Side-chain changes in a minibinder designed against a VapC toxin

The target is a bacterial VapC family toxin from a type II toxin-antitoxin system.

Target sequence: MNLLLDTHTLLWFLADSTKLTTAAKSVIEDPANKRWLSPISLLEIAIKIRIDKLRVAEPFDALFPSSLLMNKIELIPILPRHIAPLTALPMYHRDPFDRLIAATAQADDFVLVSADSAFDRYGLARIW

Starting minibinder: QKKKKSWIEFRRSFLSFVKFVLSVLDSDDDDELAEMFEEAMEEISKSDKSEKEKLKEFEEYVREVLSGYGIDEPILQALLIYLRYLFKEFIQ

Predicted complex (target, then binder):
Amino acid sequence: MNLLLDTHTLLWFLADSTKLTTAAKSVIEDPANKRWLSPISLLEIAIKIRIDKLRVAEPFDALFPSSLLMNKIELIPILPRHIAPLTALPMYHRDPFDRLIAATAQADDFVLVSADSAFDRYGLARIW
Amino acid sequence: QKKKKSWIEFRRSFLSFVKFVLSVLDSDDDDELAEMFEEAMEEISKSDKSEKEKLKEFEEYVREVLSGYGIDEPILQALLIYLRYLFKEFIQ
């Protein structure tokens, strides 16, 4: 499967957090699966660290991209096919970051790994 | 799987994301800025410099232009990591 991790799932995985479900951890760790991250999640993390809404053990540019490489997590090249659908996407999320994640998963048939059940309203495949 | 080098995919992927980010940040000049990036990135890609030197020029250009438009340093850091990732993926 091609798994798309949302921002919280990535952070919980990197921290080996108990907030990550057994099912989510199992599919992320399965070498038969591919792990993907939107570059919008990097932006979200950088902003939250800057405004003291998120604490990490290392500075942002020391944590990224090395943590992605170590865990075989690839960044999605964002293309017009991911952006153009946003004008017609239902407003189940107001956050433009989450909206891009949803549109990207629809366009490229990702299986989303996310605790946020609001993604189900787009008809996306989600594991949690 | 082996990937072929693609300067077109490198530029397209970066510019698409930058344009989206600028639109979210309510930038008045996102189309004009994207045109400037497209022209500069094409010019740098065609130069006779090494790939390492070209990446440095892309990074310096992106930092200079976006800082001039008042883009926040955390956003710039994330964009530069994405730029380097795309360069490794499509060029190196």
């Amino acid at each position: 499967m091609n798994l798309l991790l949302d921002t919280h799932t990535l952070l919980w995985f990197l921290a080996d957090s108990t907030k990550l479900t057994t099912a989510a951890k199992s599919v992320i760790e399965d070498p038969a699966n591919k792990r993907w991250l939107s570059p919008i999640s990097l932006l979200e993390i950088a902003i939250k660290i800057r405004i003291d809404k998120l604490r990490v053990a290392e500075p942002f540019d020391a944590l990224f991209p090395s943590s992605l490489l170590m865990n075989k997590i690839e960044l999605i090249p964002i293309l017009p096919r991911h952006i153009a659908p946003l004008t017609a996407l239902p407003m189940y999320h107001r956050d433009p970051f989450d909206r891009l994640i949803a549109a990207t998963a629809q366009a490229d048939d990702f299986v989303l790994v996310s605790a946020d059940s609001a993604f189900d309203r787009y008809g996306l495949a989600r594991i949690w | 799987q082996k990937k072929k080098k693609s300067w077109i995919e490198f530029r397209r992927s970066f510019l698409s994301f930058v344009k989206f980010v600028l639109s979210v940040l309510d930038s008045d000049d996102d189309d004009e800025l994207a045109e400037m990036f497209e022209e500069a990135m094409e010019e740098i890609s065609k130069s006779d410099k090494s790939e390492k030197e070209k990446l440095k020029e892309f990074e310096e250009y992106v930092r200079e232009v976006l800082s001039g438009y008042g883009i926040d340093e955390p956003i710039l850091q994330a964009l530069l990591i994405y730029l380097r990732y795309l360069f490794k993926e499509f060029i190196q």

All structures and effects described here are computed from a structural model's assessment of the interface, and none is measured.

The first mutant changes the binder with Ser13Asp, Ile81Val and Tyr85Arg. Ser13 touches the target's Pro77, Ile81 its Leu42, Phe60, Phe64 and Pro65, and Tyr85 its Glu74 and Leu75. The combination is predicted to destabilize the complex greatly. No reliable binding arrangement emerges, so the cause is unclear, and the starting sequence remains the working design on which mutants are built.

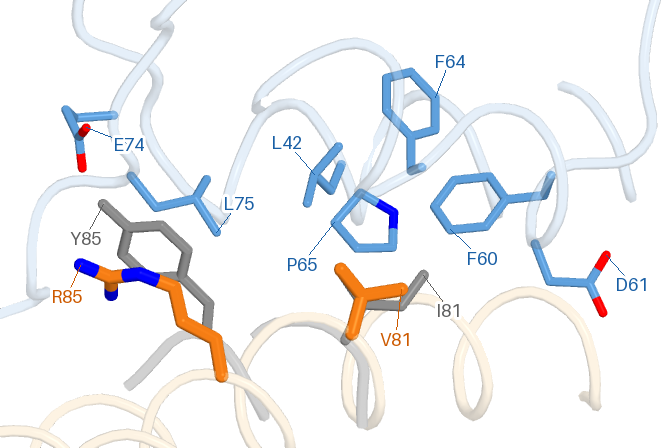
Ile81Val and Tyr85Arg near target Phe60 and Glu74, with old side chains gray, new ones orange and target residues blue. Throughout, dashed lines are the polar contacts of just the one model drawn; the text counts only contacts that most of the models share.

Ser16Thr, Leu76Ile, Gln77Lys and Phe90Tyr follow. Ser16 meets the target's Leu79, Gln77 its Phe60 and Phe90 its Pro77, while Leu76 has no lasting contact. These changes are predicted to stabilize the complex, and all four enter the working design. Thr16 additionally reaches target Ile78, Pro80 and Ile83, and Lys77 forms a salt bridge with Asp61. Threonine's extra methyl group may suit this nonpolar patch, although no change is tested alone.

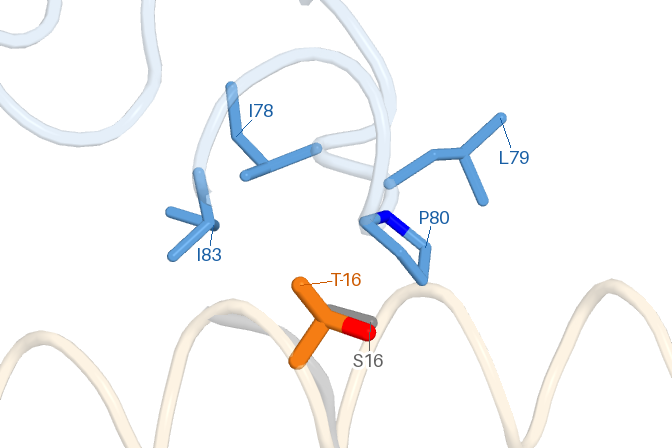
Ser16Thr beside target Ile78, Leu79, Pro80 and Ile83.

The next mutant combines Phe17Asp, Val24Phe, Asp72Asn and Ala78Ile. On the target, Phe17 covers Pro39, Ile40 and Ile78, Val24 meets Pro96, Asp72 meets Arg50, and Ala78 faces Leu42 and Leu43. A large destabilization is predicted, with the binder's position uncertain. Burying aspartate among hydrophobic residues is probably costly, and isoleucine may crowd alanine's site.

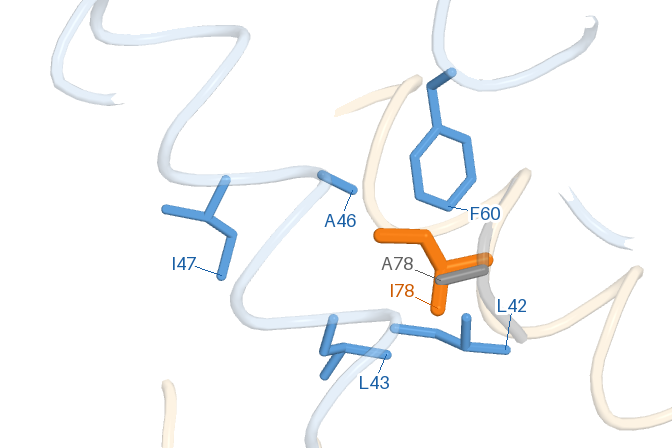
Ala78Ile overlaid on the earlier pose, near target Leu42 and Leu43.

Phe20Tyr, Ile81Asn and Tyr82Phe alter three well-connected residues. Phe20 sits among the target's Ile40, Ile83, Leu86, Pro96 and Leu100, and Ile81 in its Phe60 patch. Tyr82 touches target Pro39 and Pro77 and hydrogen-bonds to the Ile78 backbone. The mutant is predicted to destabilize the complex severely and cannot be placed reliably. Two hydrophobic sites receive polar groups while a hydrogen-bonding hydroxyl disappears, and any of these could contribute.

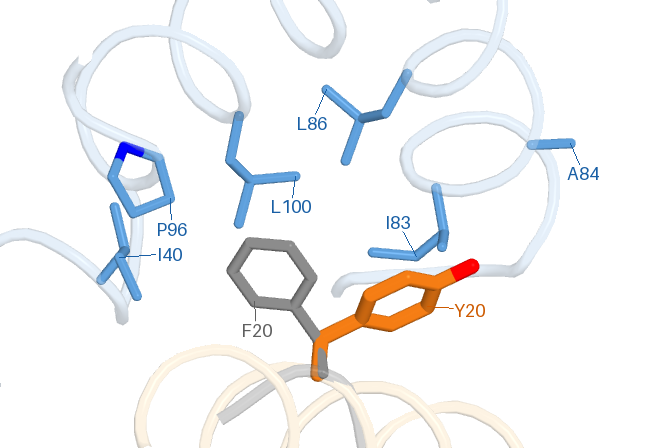
Phe20Tyr overlaid on the earlier pose, among target Ile40, Ile83 and Leu100.

Glu9Lys, Tyr85Arg and Glu89Ala shift the binder's charge. Glu9 grazes the target's Leu79, Tyr85 hydrogen-bonds to its Glu74 and Leu75 backbone, and Glu89 lies near the like-charged Glu74. The complex is predicted to be much less stable. Arg85 gains a salt bridge with target Glu74 but loses the backbone bond, and binder Arg12 leaves target Leu79. Better charge pairing is apparently insufficient here.

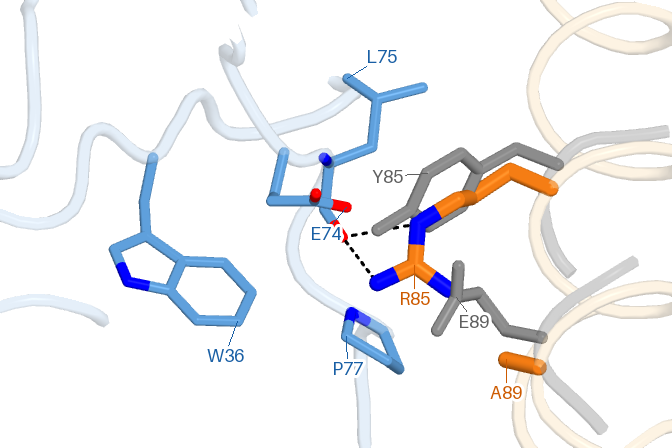
Tyr85Arg and Glu89Ala near target Glu74 and Leu75.

Arg12Glu and Ala78Arg are then combined with Phe20Tyr and Glu89Ala. Arg12 rests against target Leu79 and Pro80, Ala78 and Phe20 occupy hydrophobic sites, and Glu89 neighbors target Glu74. The changes are predicted to destabilize the complex heavily, leaving no dependable structure. A long, charged arginine seems ill suited to the small space beside the target's Leu42 and Leu43.

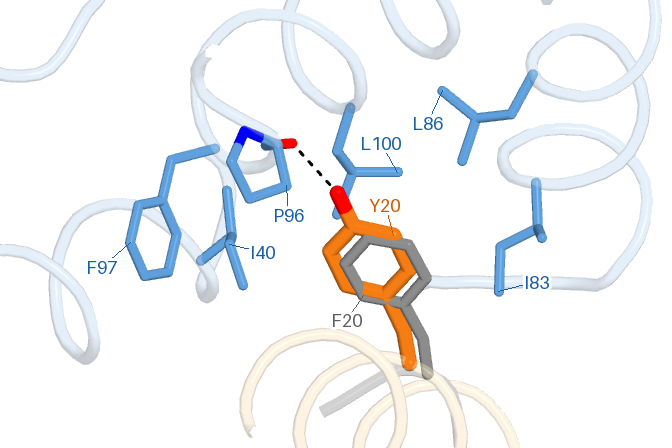
Phe20Tyr among target Ile40, Leu86 and Pro96.

Ser13Trp, Phe20Trp and Tyr85Leu replace a serine brushing target Pro77 to Leu79, the phenylalanine in the Ile83 pocket and the tyrosine bonded to Glu74. Predicted stability falls sharply, and the binder's placement is unresolved. Either tryptophan may be too bulky.

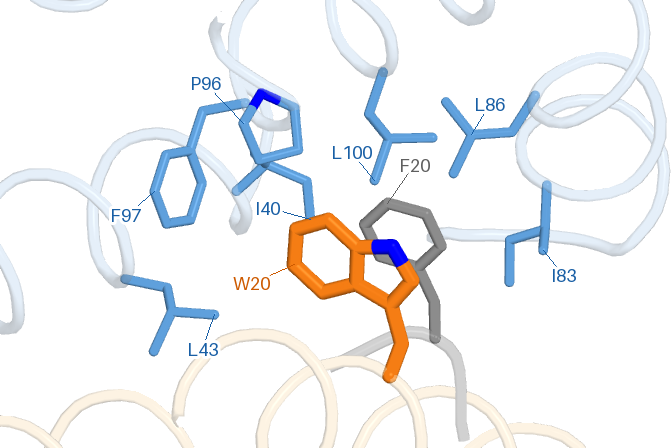
Phe20Trp among target Ile40, Ile83 and Phe97.

Another mutant carries Phe17Tyr, Pro74Leu and Ala78Ser. Phe17 lies over the target's Pro39, Ile40 and Ile78, Pro74 against its Ala46 and Arg50, and Ala78 against its Leu42 and Leu43. The trio is predicted to stabilize the complex and joins the working design. Tyr17 keeps the ring's contacts and adds hydrogen bonds to the target backbone at Pro39 and Ile40. Leu74 meets target Ala46, Ile49 and Phe60, and Ser78 meets Leu42 and Phe60. Both the new bonds and leucine's longer reach plausibly help.

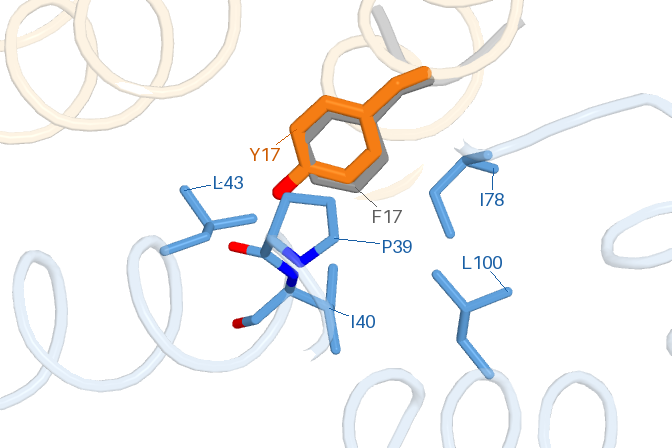
Phe17Tyr beside target Pro39, Ile40 and Ile78.

Thr16Phe, Leu25Ile and Tyr82Val come next. Thr16 contacts target Ile78 to Pro80, Leu25 skims Ile47, and Tyr82 bonds to the Ile78 backbone. The prediction is a strongly destabilized complex. Although Phe16 adds target Ile83, Val82 retains only Pro39, and binder Tyr17 and Phe20 lose contacts. Removing the tyrosine may loosen the surrounding interface.

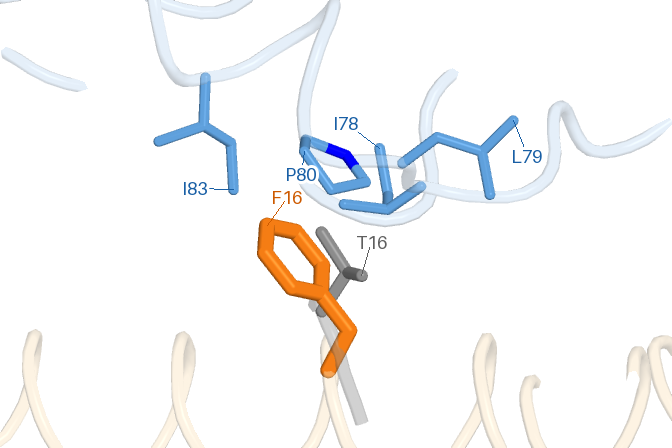
Thr16Phe beside target Ile78, Leu79, Pro80 and Ile83.

Arg12Asp, Ser13Asn, Asp72Ser and Tyr85Val are made together. Arg12 and Ser13 lie by the target's Leu79, Asp72 forms a salt bridge with its Arg50, and Tyr85 bonds to its Glu74. They are predicted to destabilize the complex substantially. Asp12 has no lasting contact, Ser72 lacks the salt bridge, and Val85 keeps only target Leu75. The losses may add up.

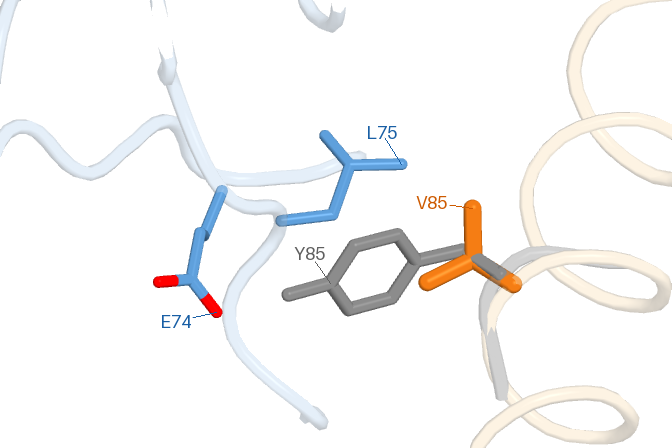
Tyr85Val near target Glu74 and Leu75.

Arg12Ala, Val24Ala and Lys77Glu affect contacts with target Leu79, Pro96 and Asp61, respectively. Predicted stability is essentially unchanged, and the working design stays. Ala12 just brushes target Ile78, Ala24 loses Pro96, and Glu77 touches Phe60 without a salt bridge. These interactions therefore appear dispensable.

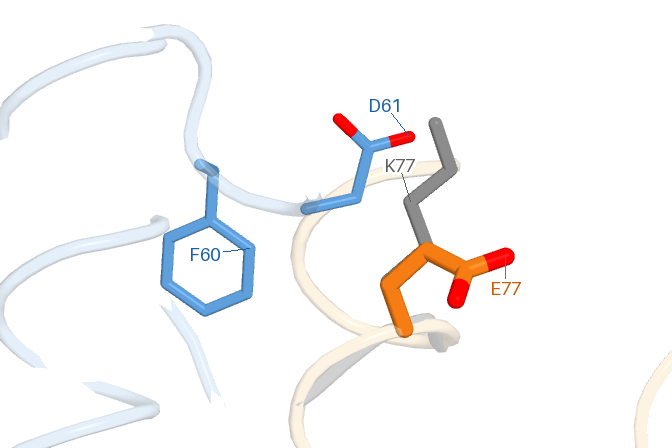
Lys77Glu near target Phe60 and Asp61.

In the following mutant, Arg12Lys, Tyr17Arg, Phe20Tyr and Asp72Leu replace residues at the target's Leu79, Pro39 backbone, Ile83 pocket and Arg50. Severe destabilization is predicted, without a trustworthy arrangement. Arginine probably substitutes poorly for a ring on a nonpolar surface, and Phe20Tyr again accompanies a large loss.

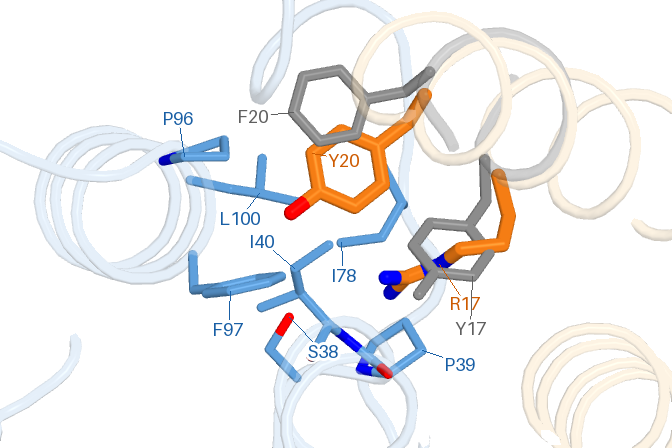
Phe20Tyr and Tyr17Arg overlaid on the earlier pose, near target Pro39, Ile40 and Leu100.

Arg12Tyr, Asp30Val and Ile81Val involve the contact with target Leu79, a residue off the interface and the contact with the target's Phe60 patch. They are predicted neither to stabilize nor to destabilize the complex appreciably. Tyr12 reaches target Leu79 and Pro80, while Val81 loses Phe60 but keeps Leu42, Phe64 and Pro65. A slightly smaller hydrophobic residue seems sufficient.

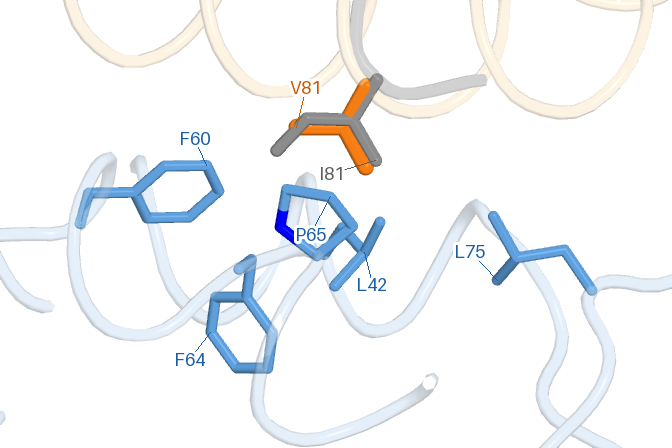
Ile81Val among target Leu42, Phe60, Phe64 and Pro65.

Tyr61Met, Ile75Val, Lys77Gln and Tyr85Ser form another set. Tyr61 has no regular target partner, Ile75 touches target Leu43 and Ile47, and Lys77 and Tyr85 bond to Asp61 and Glu74. The complex is predicted to be about as stable as before. Val75 loses target Ile47, Gln77 the salt bridge and Ser85 the hydrogen bond, while binder Ser13 gains a bond to the target's Ile78 backbone. Unless that compensates, losing Tyr85 is unlikely by itself to explain the earlier declines.

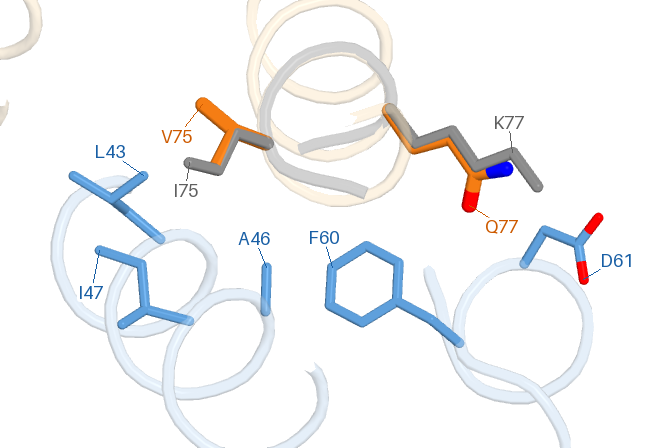
Ile75Val and Lys77Gln near target Leu43, Ile47 and Asp61.

Arg12Tyr returns with Val24Tyr and Glu73Asp. Arg12 touches target Leu79, Val24 touches Pro96, and Glu73 lacks a consistent partner. Little change in stability is predicted. Tyr12 meets target Pro80, Tyr24 adds Phe97, and Asp73 grazes Arg50, suggesting that extra contact at these margins offers little.

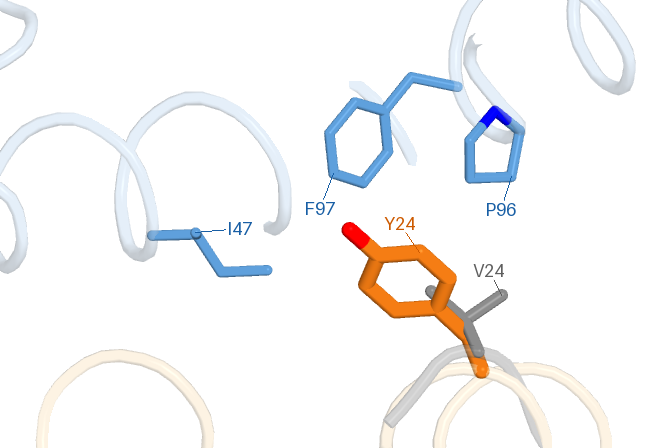
Val24Tyr beside target Pro96 and Phe97.

Ser13Ala, Lys52Asn and Ile81Val alter a light contact near target Pro77, a noncontacting residue and the isoleucine beside target Phe60. The predicted effect is again neutral. Ala13 keeps its faint contacts and Val81 loses only Phe60, so the first mutant's decline more likely involves Ser13Asp or Tyr85Arg.

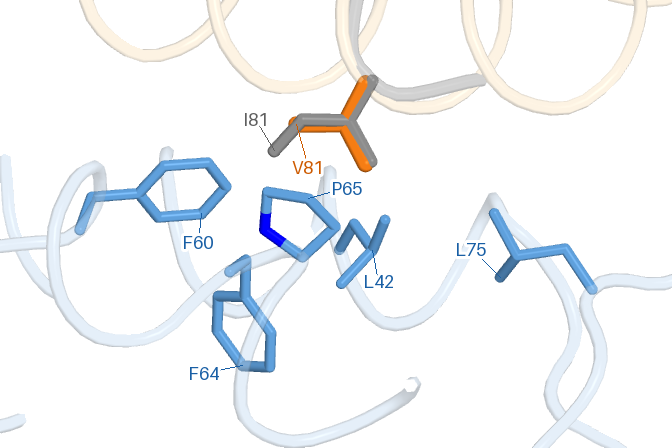
Ile81Val near target Leu42, Phe64 and Pro65.

Phe20Leu, Val21Tyr, Leu74Ile and Ser78Ile reshape the hydrophobic contacts. Phe20 fills the target's Ile83 pocket, Val21 meets its Leu43, and Leu74 and Ser78 adjoin its Phe60. This mutant is predicted to destabilize the complex greatly, and its position is indeterminate. Leucine may underfill the pocket, while Tyr21 and Ile78 of the binder may crowd the interface.

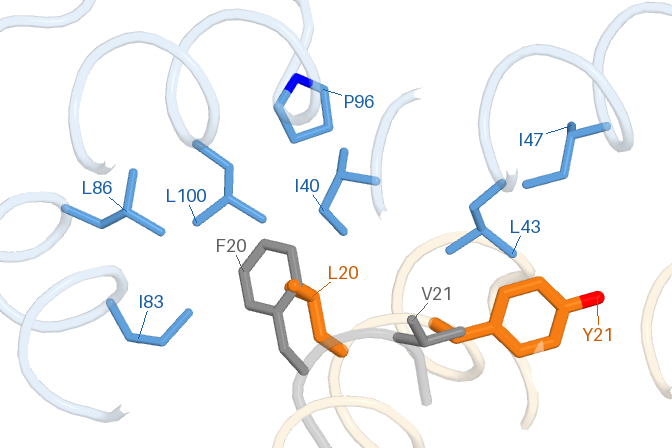
Phe20Leu and Val21Tyr near target Ile40, Leu43 and Ile83.

Val21Thr, Tyr82Lys and Tyr90Ile replace residues touching target Leu43, the Ile78 backbone and Pro77. A large destabilization is predicted, with no credible placement. Lysine probably cannot reproduce the way Tyr82 combines ring contact with a backbone hydrogen bond.

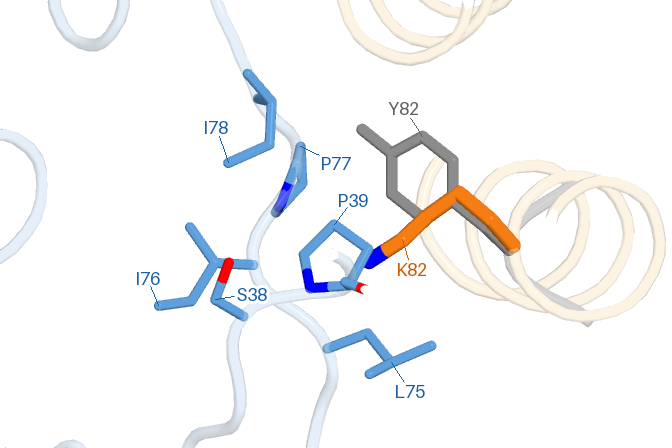
Tyr82Lys overlaid on the earlier pose, near target Pro39, Pro77 and Ile78.

The best design carries Ser16Thr, Phe17Tyr, Pro74Leu, Leu76Ile, Gln77Lys, Ala78Ser and Phe90Tyr. It is predicted to form a far more stable complex than the starting design, with a confidently modelled interface.

Final sequence: QKKKKSWIEFRRSFLTYVKFVLSVLDSDDDDELAEMFEEAMEEISKSDKSEKEKLKEFEEYVREVLSGYGIDELIIKSLLIYLRYLFKEYIQ

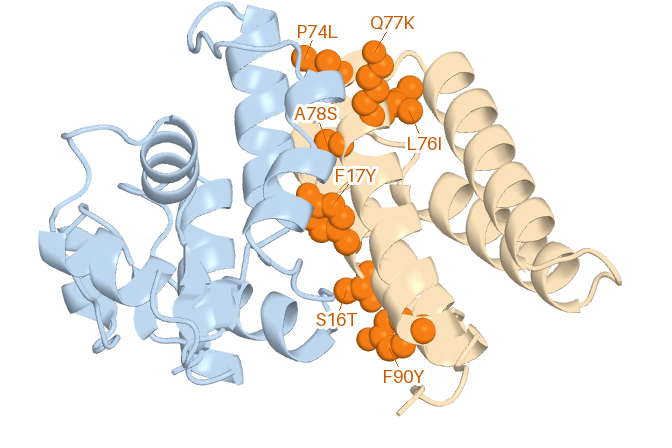
The final complex, with the target pale blue, the binder pale orange and changed side chains as orange spheres.

The predictions favor a hydrophobic interface on the binder's first and fourth helices, supported by hydrogen bonds to the target backbone. At binder position 20 they favor phenylalanine, and at 17 and 82 tyrosines, whose rings cover nonpolar surface while their hydroxyls can reach the backbone. The target's Phe60 region appears to suit leucine at binder position 74, a small residue at 78 and isoleucine or valine at 81. Binder positions 12, 24, 77 and 85 tolerate some substitutions, and the salt bridge to target Asp61 seems optional. Although every mutant combines several changes, the predictions argue against replacing Phe20 or Tyr82, placing charge at 17 or adding bulk at 78.